Scientist: The target is the ribonuclease P protein component from Helicobacter enhydrae: MVTLKSKAEFDFVYKYGFRQHCKILSLYTIDIPHFKTENKVFTYKERKALSLFSAVREDYLIGLSVSKKNGNAPQRNKIKRRLRAFCRNHQKDLQSHILLFVARDGILDCTYSALEEEIWKMLNKRRKSV

The starting antibody Fv, numbered sequentially along each chain, is: VH: QVQLQESGGGLVNLGGSMTLSCVASGFRFRFYQMSWVRQTPEKTLELVAAIERDGSKTYYPDTLKGRVTISRDNAKKTLYLQMSSLNFEDTALYYCARTHILPGALAYWGQGTTVTVSS VL: DIELTQSPPSLPVSLGDQVSISCRSSQSLQLSPDDYGLHWYLQKPGQSPKLVIYKASSRVSGVPDRFSGSGSGTDFTLKISRVAAEDLGLYFCSQSYRNPPTFGSGTKLEIK

The two are predicted to dock like this:
Amino acid sequence: MVTLKSKAEFDFVYKYGFRQHCKILSLYTIDIPHFKTENKVFTYKERKALSLFSAVREDYLIGLSVSKKNGNAPQRNKIKRRLRAFCRNHQKDLQSHILLFVARDGILDCTYSALEEEIWKMLNKRRKSV
Amino acid sequence: QVQLQESGGGLVNLGGSMTLSCVASGFRFRFYQMSWVRQTPEKTLELVAAIERDGSKTYYPDTLKGRVTISRDNAKKTLYLQMSSLNFEDTALYYCARTHILPGALAYWGQGTTVTVSS
Amino acid sequence: DIELTQSPPSLPVSLGDQVSISCRSSQSLQLSPDDYGLHWYLQKPGQSPKLVIYKASSRVSGVPDRFSGSGSGTDFTLKISRVAAEDLGLYFCSQSYRNPPTFGSGTKLEIK
Repeated sequence: MVTLKSKAEFDFVYKYGFRQHCKILSLYTIDIPHFKTENKVFTYKERKALSLFSAVREDYLIGLSVSKKNGNAPQRNKIKRRLRAFCRNHQKDLQSHILLFVARDGILDCTYSALEEEIWKMLNKRRKSV
Repeated sequence: QVQLQESGGGLVNLGGSMTLSCVASGFRFRFYQMSWVRQTPEKTLELVAAIERDGSKTYYPDTLKGRVTISRDNAKKTLYLQMSSLNFEDTALYYCARTHILPGALAYWGQGTTVTVSS
Repeated sequence: DIELTQSPPSLPVSLGDQVSISCRSSQSLQLSPDDYGLHWYLQKPGQSPKLVIYKASSRVSGVPDRFSGSGSGTDFTLKISRVAAEDLGLYFCSQSYRNPPTFGSGTKLEIK
């Protein structure tokens, strides 16, 4: 698991990621091998972020956006631990993906199992068979 | 690590029945669609059956409908295949396979269990 | 059920060659724009199949960039530039567009 570190990396994912929402969470995803770069002009900062993303092998990138309005420090750390646990539990399936989790109101009131179900639904939504 | 261990293969008489099992470990079994895929002696791959994560829907190729049943026990992390009215074309190596977190692509496969149909 | 026709059935090669494997579907595999329910597997001798390409063109992590997938609708191609010894084996395409999933007939990549 590799972590998004810079504002430029977060901004890239916010701008170019596929955005999904549920009541407790927003999720931005980039499927790096499927990400189209043709006919796009990137800024210097965006090119740096993209070159880092292209180096992901057998790994995934995760960003966690948990603000003070989501809770006090222990509560925010609990949210982060749960999101990291989801990623570790599914890590082989997340390879070559960027996932940015943005906590929303109500995330503290759910069980880990409920959180896991909501994330799974968002990841599975685009891949349904006919 | 993801592990899928098939068992229950062996020699079976023409027209007979058998049940294959696949025990899963190293992942959240209840989240994943599962499949049985067989490889014939000619090395072709054929979907035998697929099952949704909660068992609510099952899928079979037209040629096998009525003779095979896929089921799962999420508490035991075990996948099953029941086959009946076995014929010579059922002789194959039977794999248990798990989808990626995205349905459809089979990212993880067991080592397989061999079924041999004889007269 | 959707039929997948693979060609050629056998591809004898020298190391370093560029090769292409074709997979043709009996119907369109398009799920959405630029999103196809077609995948490629490699089975090395004595091993279980492994996913190499998903959604027609997306490489699985750890797969070298000499592997590329392309195509749309009903016609798909797996290309390998500079074939290495580790690339030898049996290649299958598969569709997840419609249940039940189905597989192509296979292409054996082997040394001349």

Colleague: Every structure and every effect on binding here is computed rather than measured.

Scientist: Rate light-chain D35->V/S96->H: does it help, hurt or make no difference?

Colleague: It is predicted to hurt, so the starting design remains the parent. Light-chain D35 in CDR-L1 only grazes target R126, and light-chain S96 in CDR-L3 has no steady partner. The mutant cannot be placed reliably on the target, and such sparse contacts don't explain why.

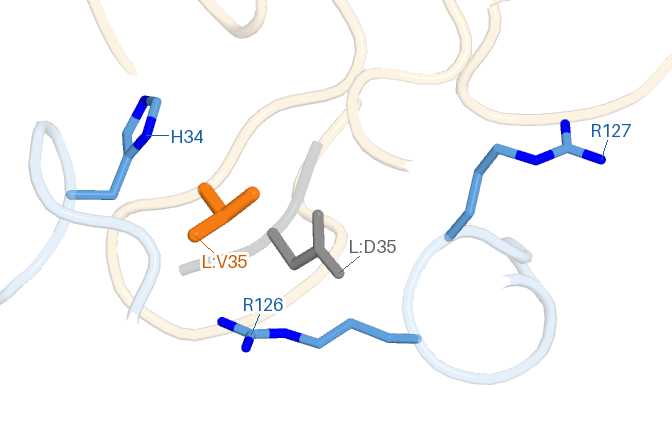
Light-chain D35->V, with the old side chain gray, the new one orange, and target H34, R126 and R127 blue. In every panel, a dashed line is a polar contact in that particular model; the text counts only contacts that most of the models share.

Scientist: After heavy-chain R28->N/light-chain Y97->F, does binding go down?

Colleague: Yes, predicted binding falls sharply. Heavy-chain R28 in CDR-H1 lies against target H90 and forms a salt bridge with target E116, while light-chain Y97 just brushes target V130. Asparagine is shorter and uncharged, so losing the bridge is a plausible cause, but there are two mutations and no dependable structure.

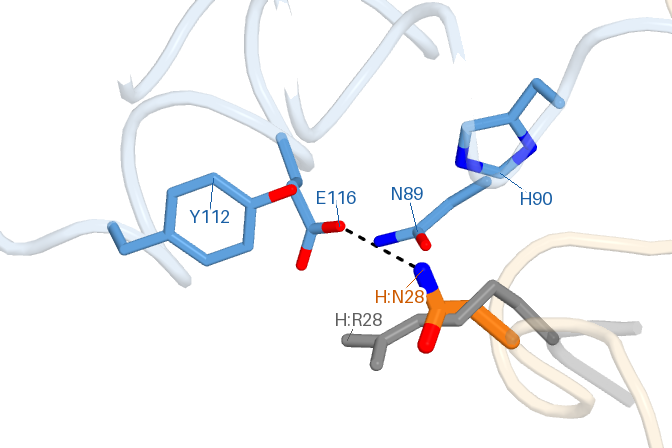
Heavy-chain R28->N beside target N89, H90, Y112 and E116.

Scientist: What is the expected outcome of heavy-chain R28->K/L102->Y relative to the parent?

Colleague: Likely much impaired, with no settled binding position. Lysine keeps the charge but lacks arginine's flat guanidinium group, which may suit target H90 and E116. Heavy-chain L102 in CDR-H3 rests on target L123, where tyrosine could be too bulky. Either mutation could be responsible.

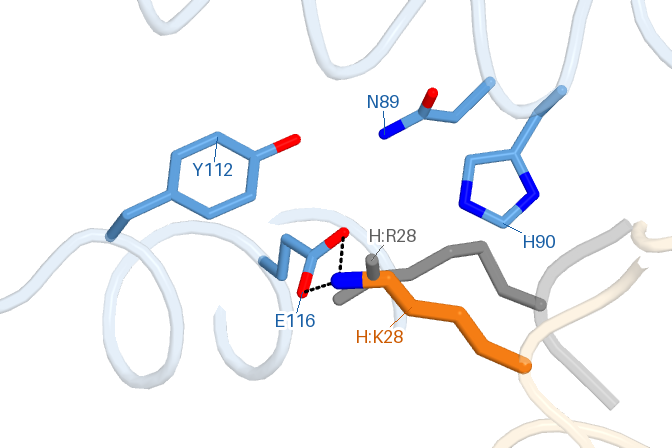
Heavy-chain R28->K beside target N89, H90, Y112 and E116.

Scientist: Does heavy-chain I101->M/light-chain D35->T help, hurt or do neither?

Colleague: It helps in the prediction, and this mutant becomes the parent. Like the isoleucine, heavy-chain M101 in CDR-H3 nestles against target H90, D93, W120 and L123, with a backbone hydrogen bond to D93. Its flexible, unbranched side chain may fit that patch better, though the mutations aren't separated. Light-chain T35 only skims target H34. Elsewhere, heavy-chain Y108 gains a hydrogen bond to the backbone of target K92, and light-chain S61 leaves target Q95.

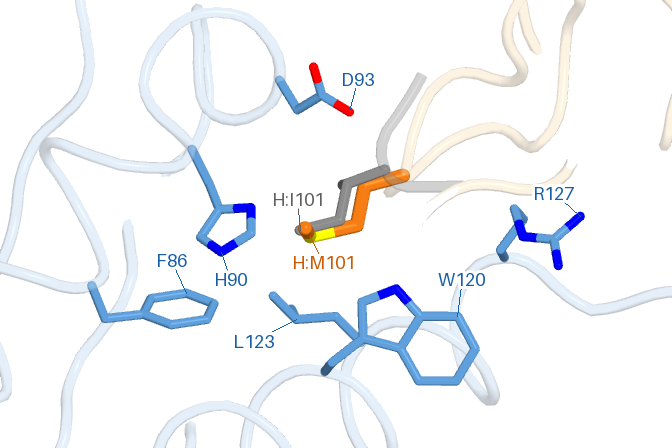
Heavy-chain I101->M among target F86, H90, D93, W120, L123 and R127.

Scientist: With heavy-chain R53->Y, does binding drop?

Colleague: Yes, it is predicted to drop a long way. Heavy-chain R53 in CDR-H2 pairs with target E117 and leans on target W120. Tyrosine cannot supply that positive charge, which may be the problem, although the mutant's placement is too uncertain to show its contacts.

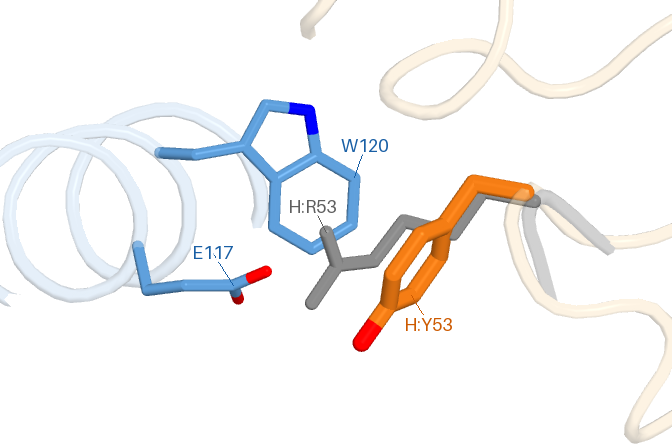
Heavy-chain R53->Y, laid onto the parent's pose, with target E117 and W120.

Scientist: How should light-chain L31->F compare with the parent?

Colleague: Binding is likely much weaker. Light-chain L31 in CDR-L1 sits against target K128. A larger, rigid ring may not fit beside that terminal stretch of the target, but no reliable complex emerges to confirm it.

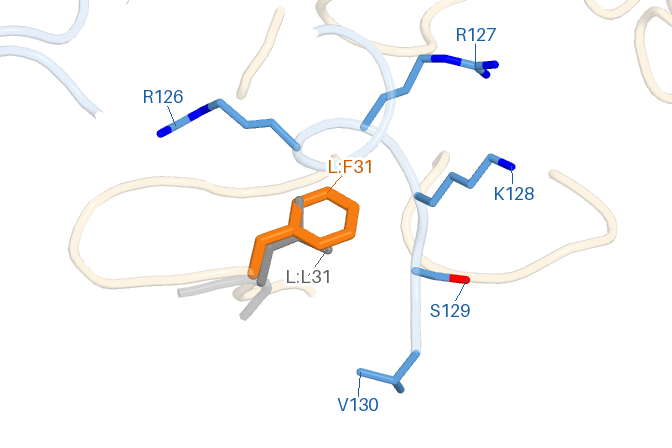
Light-chain L31->F beside target R126, R127, K128, S129 and V130.

Scientist: Rate heavy-chain L102->Y/G104->N: helpful, harmful or neutral?

Colleague: Very harmful, as modelled, and the binding position becomes uncertain. In this parent, heavy-chain L102 touches target L94, H97 and L123, while heavy-chain G104 hardly reaches target R127. Both mutants carrying this tyrosine fare badly, suggesting that leucine fits better, but neither isolates it. Replacing glycine could also strain CDR-H3.

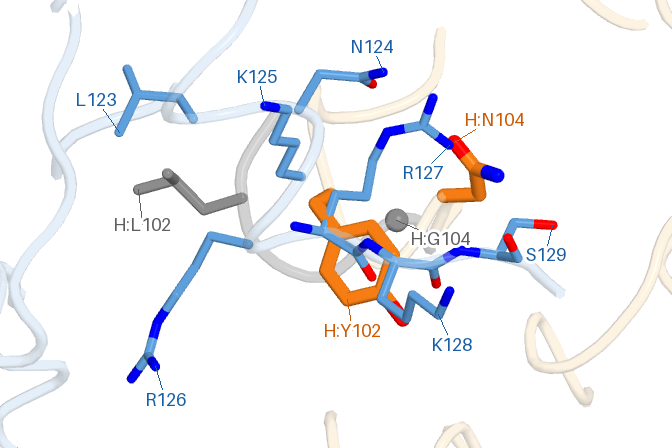
Heavy-chain L102->Y/G104->N, laid onto the parent's pose, with target L123 through S129.

Scientist: Does binding weaken after heavy-chain P103->E?

Colleague: No, predicted binding rises greatly, and this is the new parent. Both proline and glutamate merely graze target R127, so direct contact doesn't explain it. Removing proline's backbone constraint may let CDR-H3 settle differently. Hydrogen bonds appear from heavy-chain H100 to the backbone of target D93 and from light-chain T35 to target H34. Light-chain R59 no longer sits near the like-charged target R57, although light-chain G62 loses a backbone hydrogen bond to target E58.

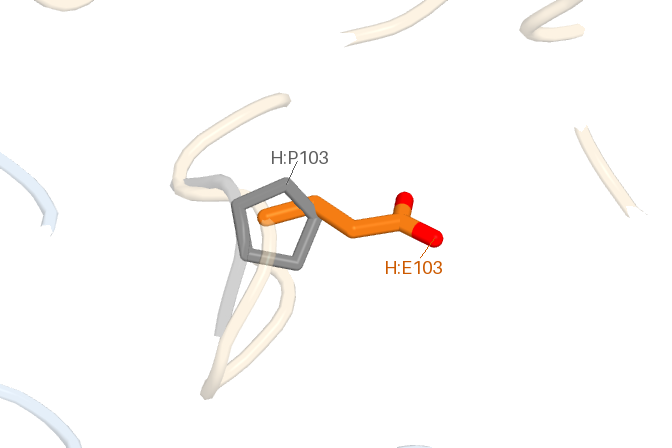
Heavy-chain P103->E, with no target residue close enough to be drawn.

Scientist: Give the expected outcome of heavy-chain T99->E/light-chain N99->D against that parent.

Colleague: Likely improved, and both mutations carry forward. Heavy-chain T99 has only glancing contact with target D93 and R127, as does light-chain N99 with target K128. Now heavy-chain E99 forms salt bridges with target R127 and K128, and light-chain D99 lies against that lysine and pairs with its charge. Both CDR3 loops thus offer acids to a basic tail. That probably outweighs heavy-chain E103 coming near the acidic target D31, but each mutation's share is unknown.

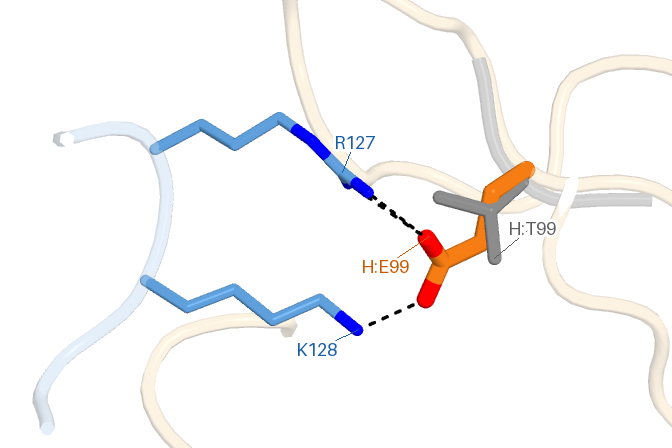
Heavy-chain T99->E beside target R127 and K128.

Scientist: Is heavy-chain Q33->M/H100->N a help, a hindrance or neutral?

Colleague: A large predicted hindrance. Heavy-chain Q33 hydrogen-bonds to target K128, whereas methionine rests on target R127 instead. Heavy-chain N100 still touches target D93 but lacks the histidine's hydrogen bond to its backbone. Heavy-chain E99 also loses its bridge to target K128. New contacts, including heavy-chain Y108 with target D93, apparently don't make up for the disrupted polar network.

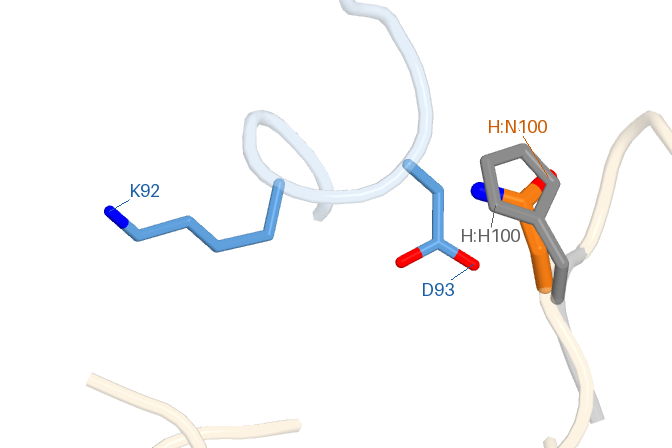
Heavy-chain H100->N beside target K92 and D93.

Scientist: After heavy-chain M101->V, does binding go down?

Colleague: Yes, steeply, in the prediction. Valine keeps contact with target D93, W120 and L123 and adds N124, but loses target H90 and the backbone hydrogen bond to target R127. A short, branched side chain seems unable to span the patch as methionine and isoleucine do.

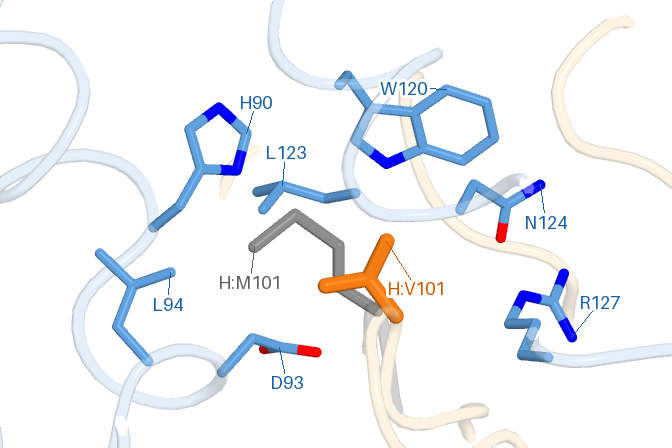
Heavy-chain M101->V among target H90, D93, L94, W120, L123, N124 and R127.

Scientist: What is expected from heavy-chain Y32->H/M101->V relative to the parent?

Colleague: Likely impaired. The valine gives up the same contacts as before. Heavy-chain Y32 in CDR-H1 hydrogen-bonds to target H90 and lies against it and target D93, while histidine touches target W120 instead. The setback is smaller than with valine alone, which the contacts don't readily explain.

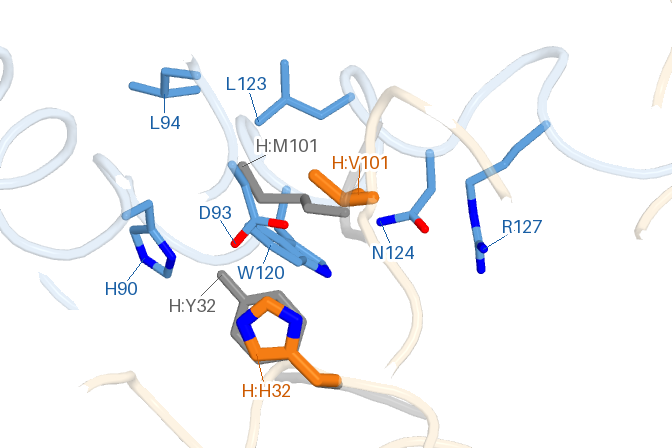
Heavy-chain Y32->H/M101->V with target residues including H90, D93, W120 and L123.

Scientist: Rate heavy-chain F31->D/R53->F: helps, hurts or neutral?

Colleague: It is predicted to hurt badly, leaving no trustworthy arrangement of the complex. Heavy-chain F31 in CDR-H1 presses against target H90, E116 and W120. Aspartate removes that ring and puts negative charge near an acidic surface, while replacing heavy-chain R53 removes the positive partner of target E117. Both could contribute.

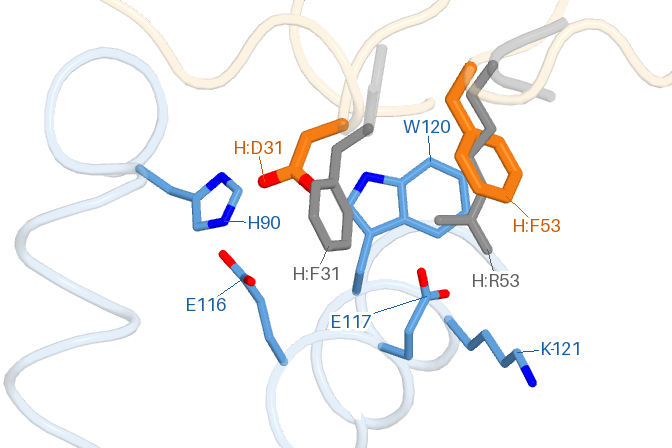
Heavy-chain F31->D/R53->F, laid onto the parent's pose, with target H90, E116, E117, W120 and K121.

Scientist: On the current parent, does heavy-chain R53->Y lower binding?

Colleague: Yes, predicted binding falls, though less sharply than on the earlier parent. Tyrosine stays against target W120, but the salt bridge to target E117 is gone, and heavy-chain M101 loses its backbone hydrogen bond to target R127. This suggests that packing alone cannot replace the arginine's charge.

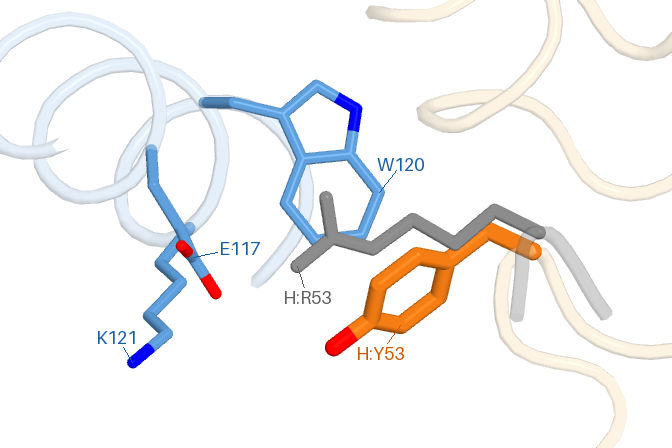
Heavy-chain R53->Y beside target E117, W120 and K121.

Scientist: How is heavy-chain M101->V/light-chain S58->A expected to compare with the parent?

Colleague: Likely much impaired. Valine here retains only target D93 and W120. Light-chain S58 in CDR-L2 touches target P33 and hydrogen-bonds to target H34, while alanine, lacking the hydroxyl, keeps only the proline contact. Light-chain D34 and T35 also lose their hydrogen bonds to target H34. Since valine alone is already very costly, the alanine's effect is unclear.

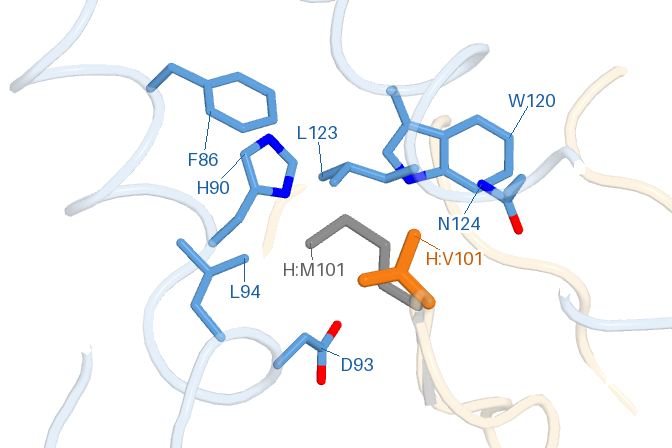
Heavy-chain M101->V among target F86, H90, D93, L94, W120, L123 and N124.

Scientist: Which design is best overall?

Colleague: The one carrying heavy-chain T99->E/I101->M/P103->E and light-chain D35->T/N99->D. It is predicted to bind far better than the start, with a confidently modelled interface. Its sequence is: VH: QVQLQESGGGLVNLGGSMTLSCVASGFRFRFYQMSWVRQTPEKTLELVAAIERDGSKTYYPDTLKGRVTISRDNAKKTLYLQMSSLNFEDTALYYCAREHMLEGALAYWGQGTTVTVSS VL: DIELTQSPPSLPVSLGDQVSISCRSSQSLQLSPDTYGLHWYLQKPGQSPKLVIYKASSRVSGVPDRFSGSGSGTDFTLKISRVAAEDLGLYFCSQSYRDPPTFGSGTKLEIK

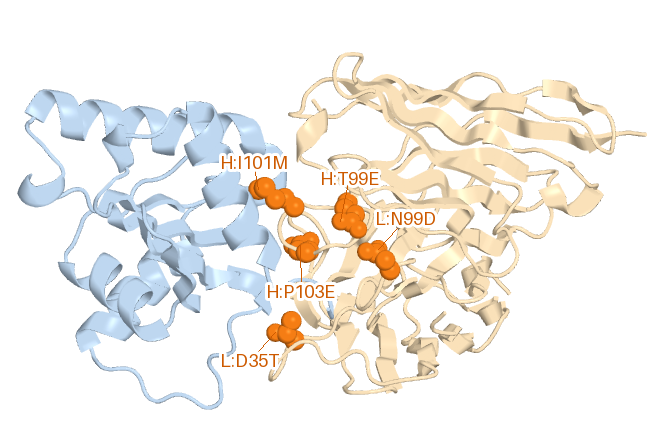
The whole final complex, with the target pale blue, the binder pale orange and side chains that differ from the start as orange spheres.

Scientist: What does this target want from a binder?

Colleague: The predictions favor a hydrophobic center with matched charges around it. Heavy-chain F31, Y32, M101 and L102 cover the helical surface around target H90, W120 and L123, with a long, flexible side chain preferred at heavy-chain 101. The target's acids take arginines: heavy-chain R28 and R30 for target E116, heavy-chain R53 for target E117, and heavy-chain R98 for target D93. Target R127 and K128 favor the pair of acids at position 99 of both chains. Heavy-chain Q33 and H100 and light-chain S58 supply hydrogen bonds, and glutamate is strongly preferred to proline at heavy-chain 103, perhaps through loop shape.

The predictions argue against valine at heavy-chain 101, an aromatic ring in place of heavy-chain R53, and phenylalanine at light-chain 31. Less certainly, because the mutations come in pairs, they also disfavor replacing heavy-chain R28, putting an acid at heavy-chain 31, or enlarging heavy-chain L102 to tyrosine.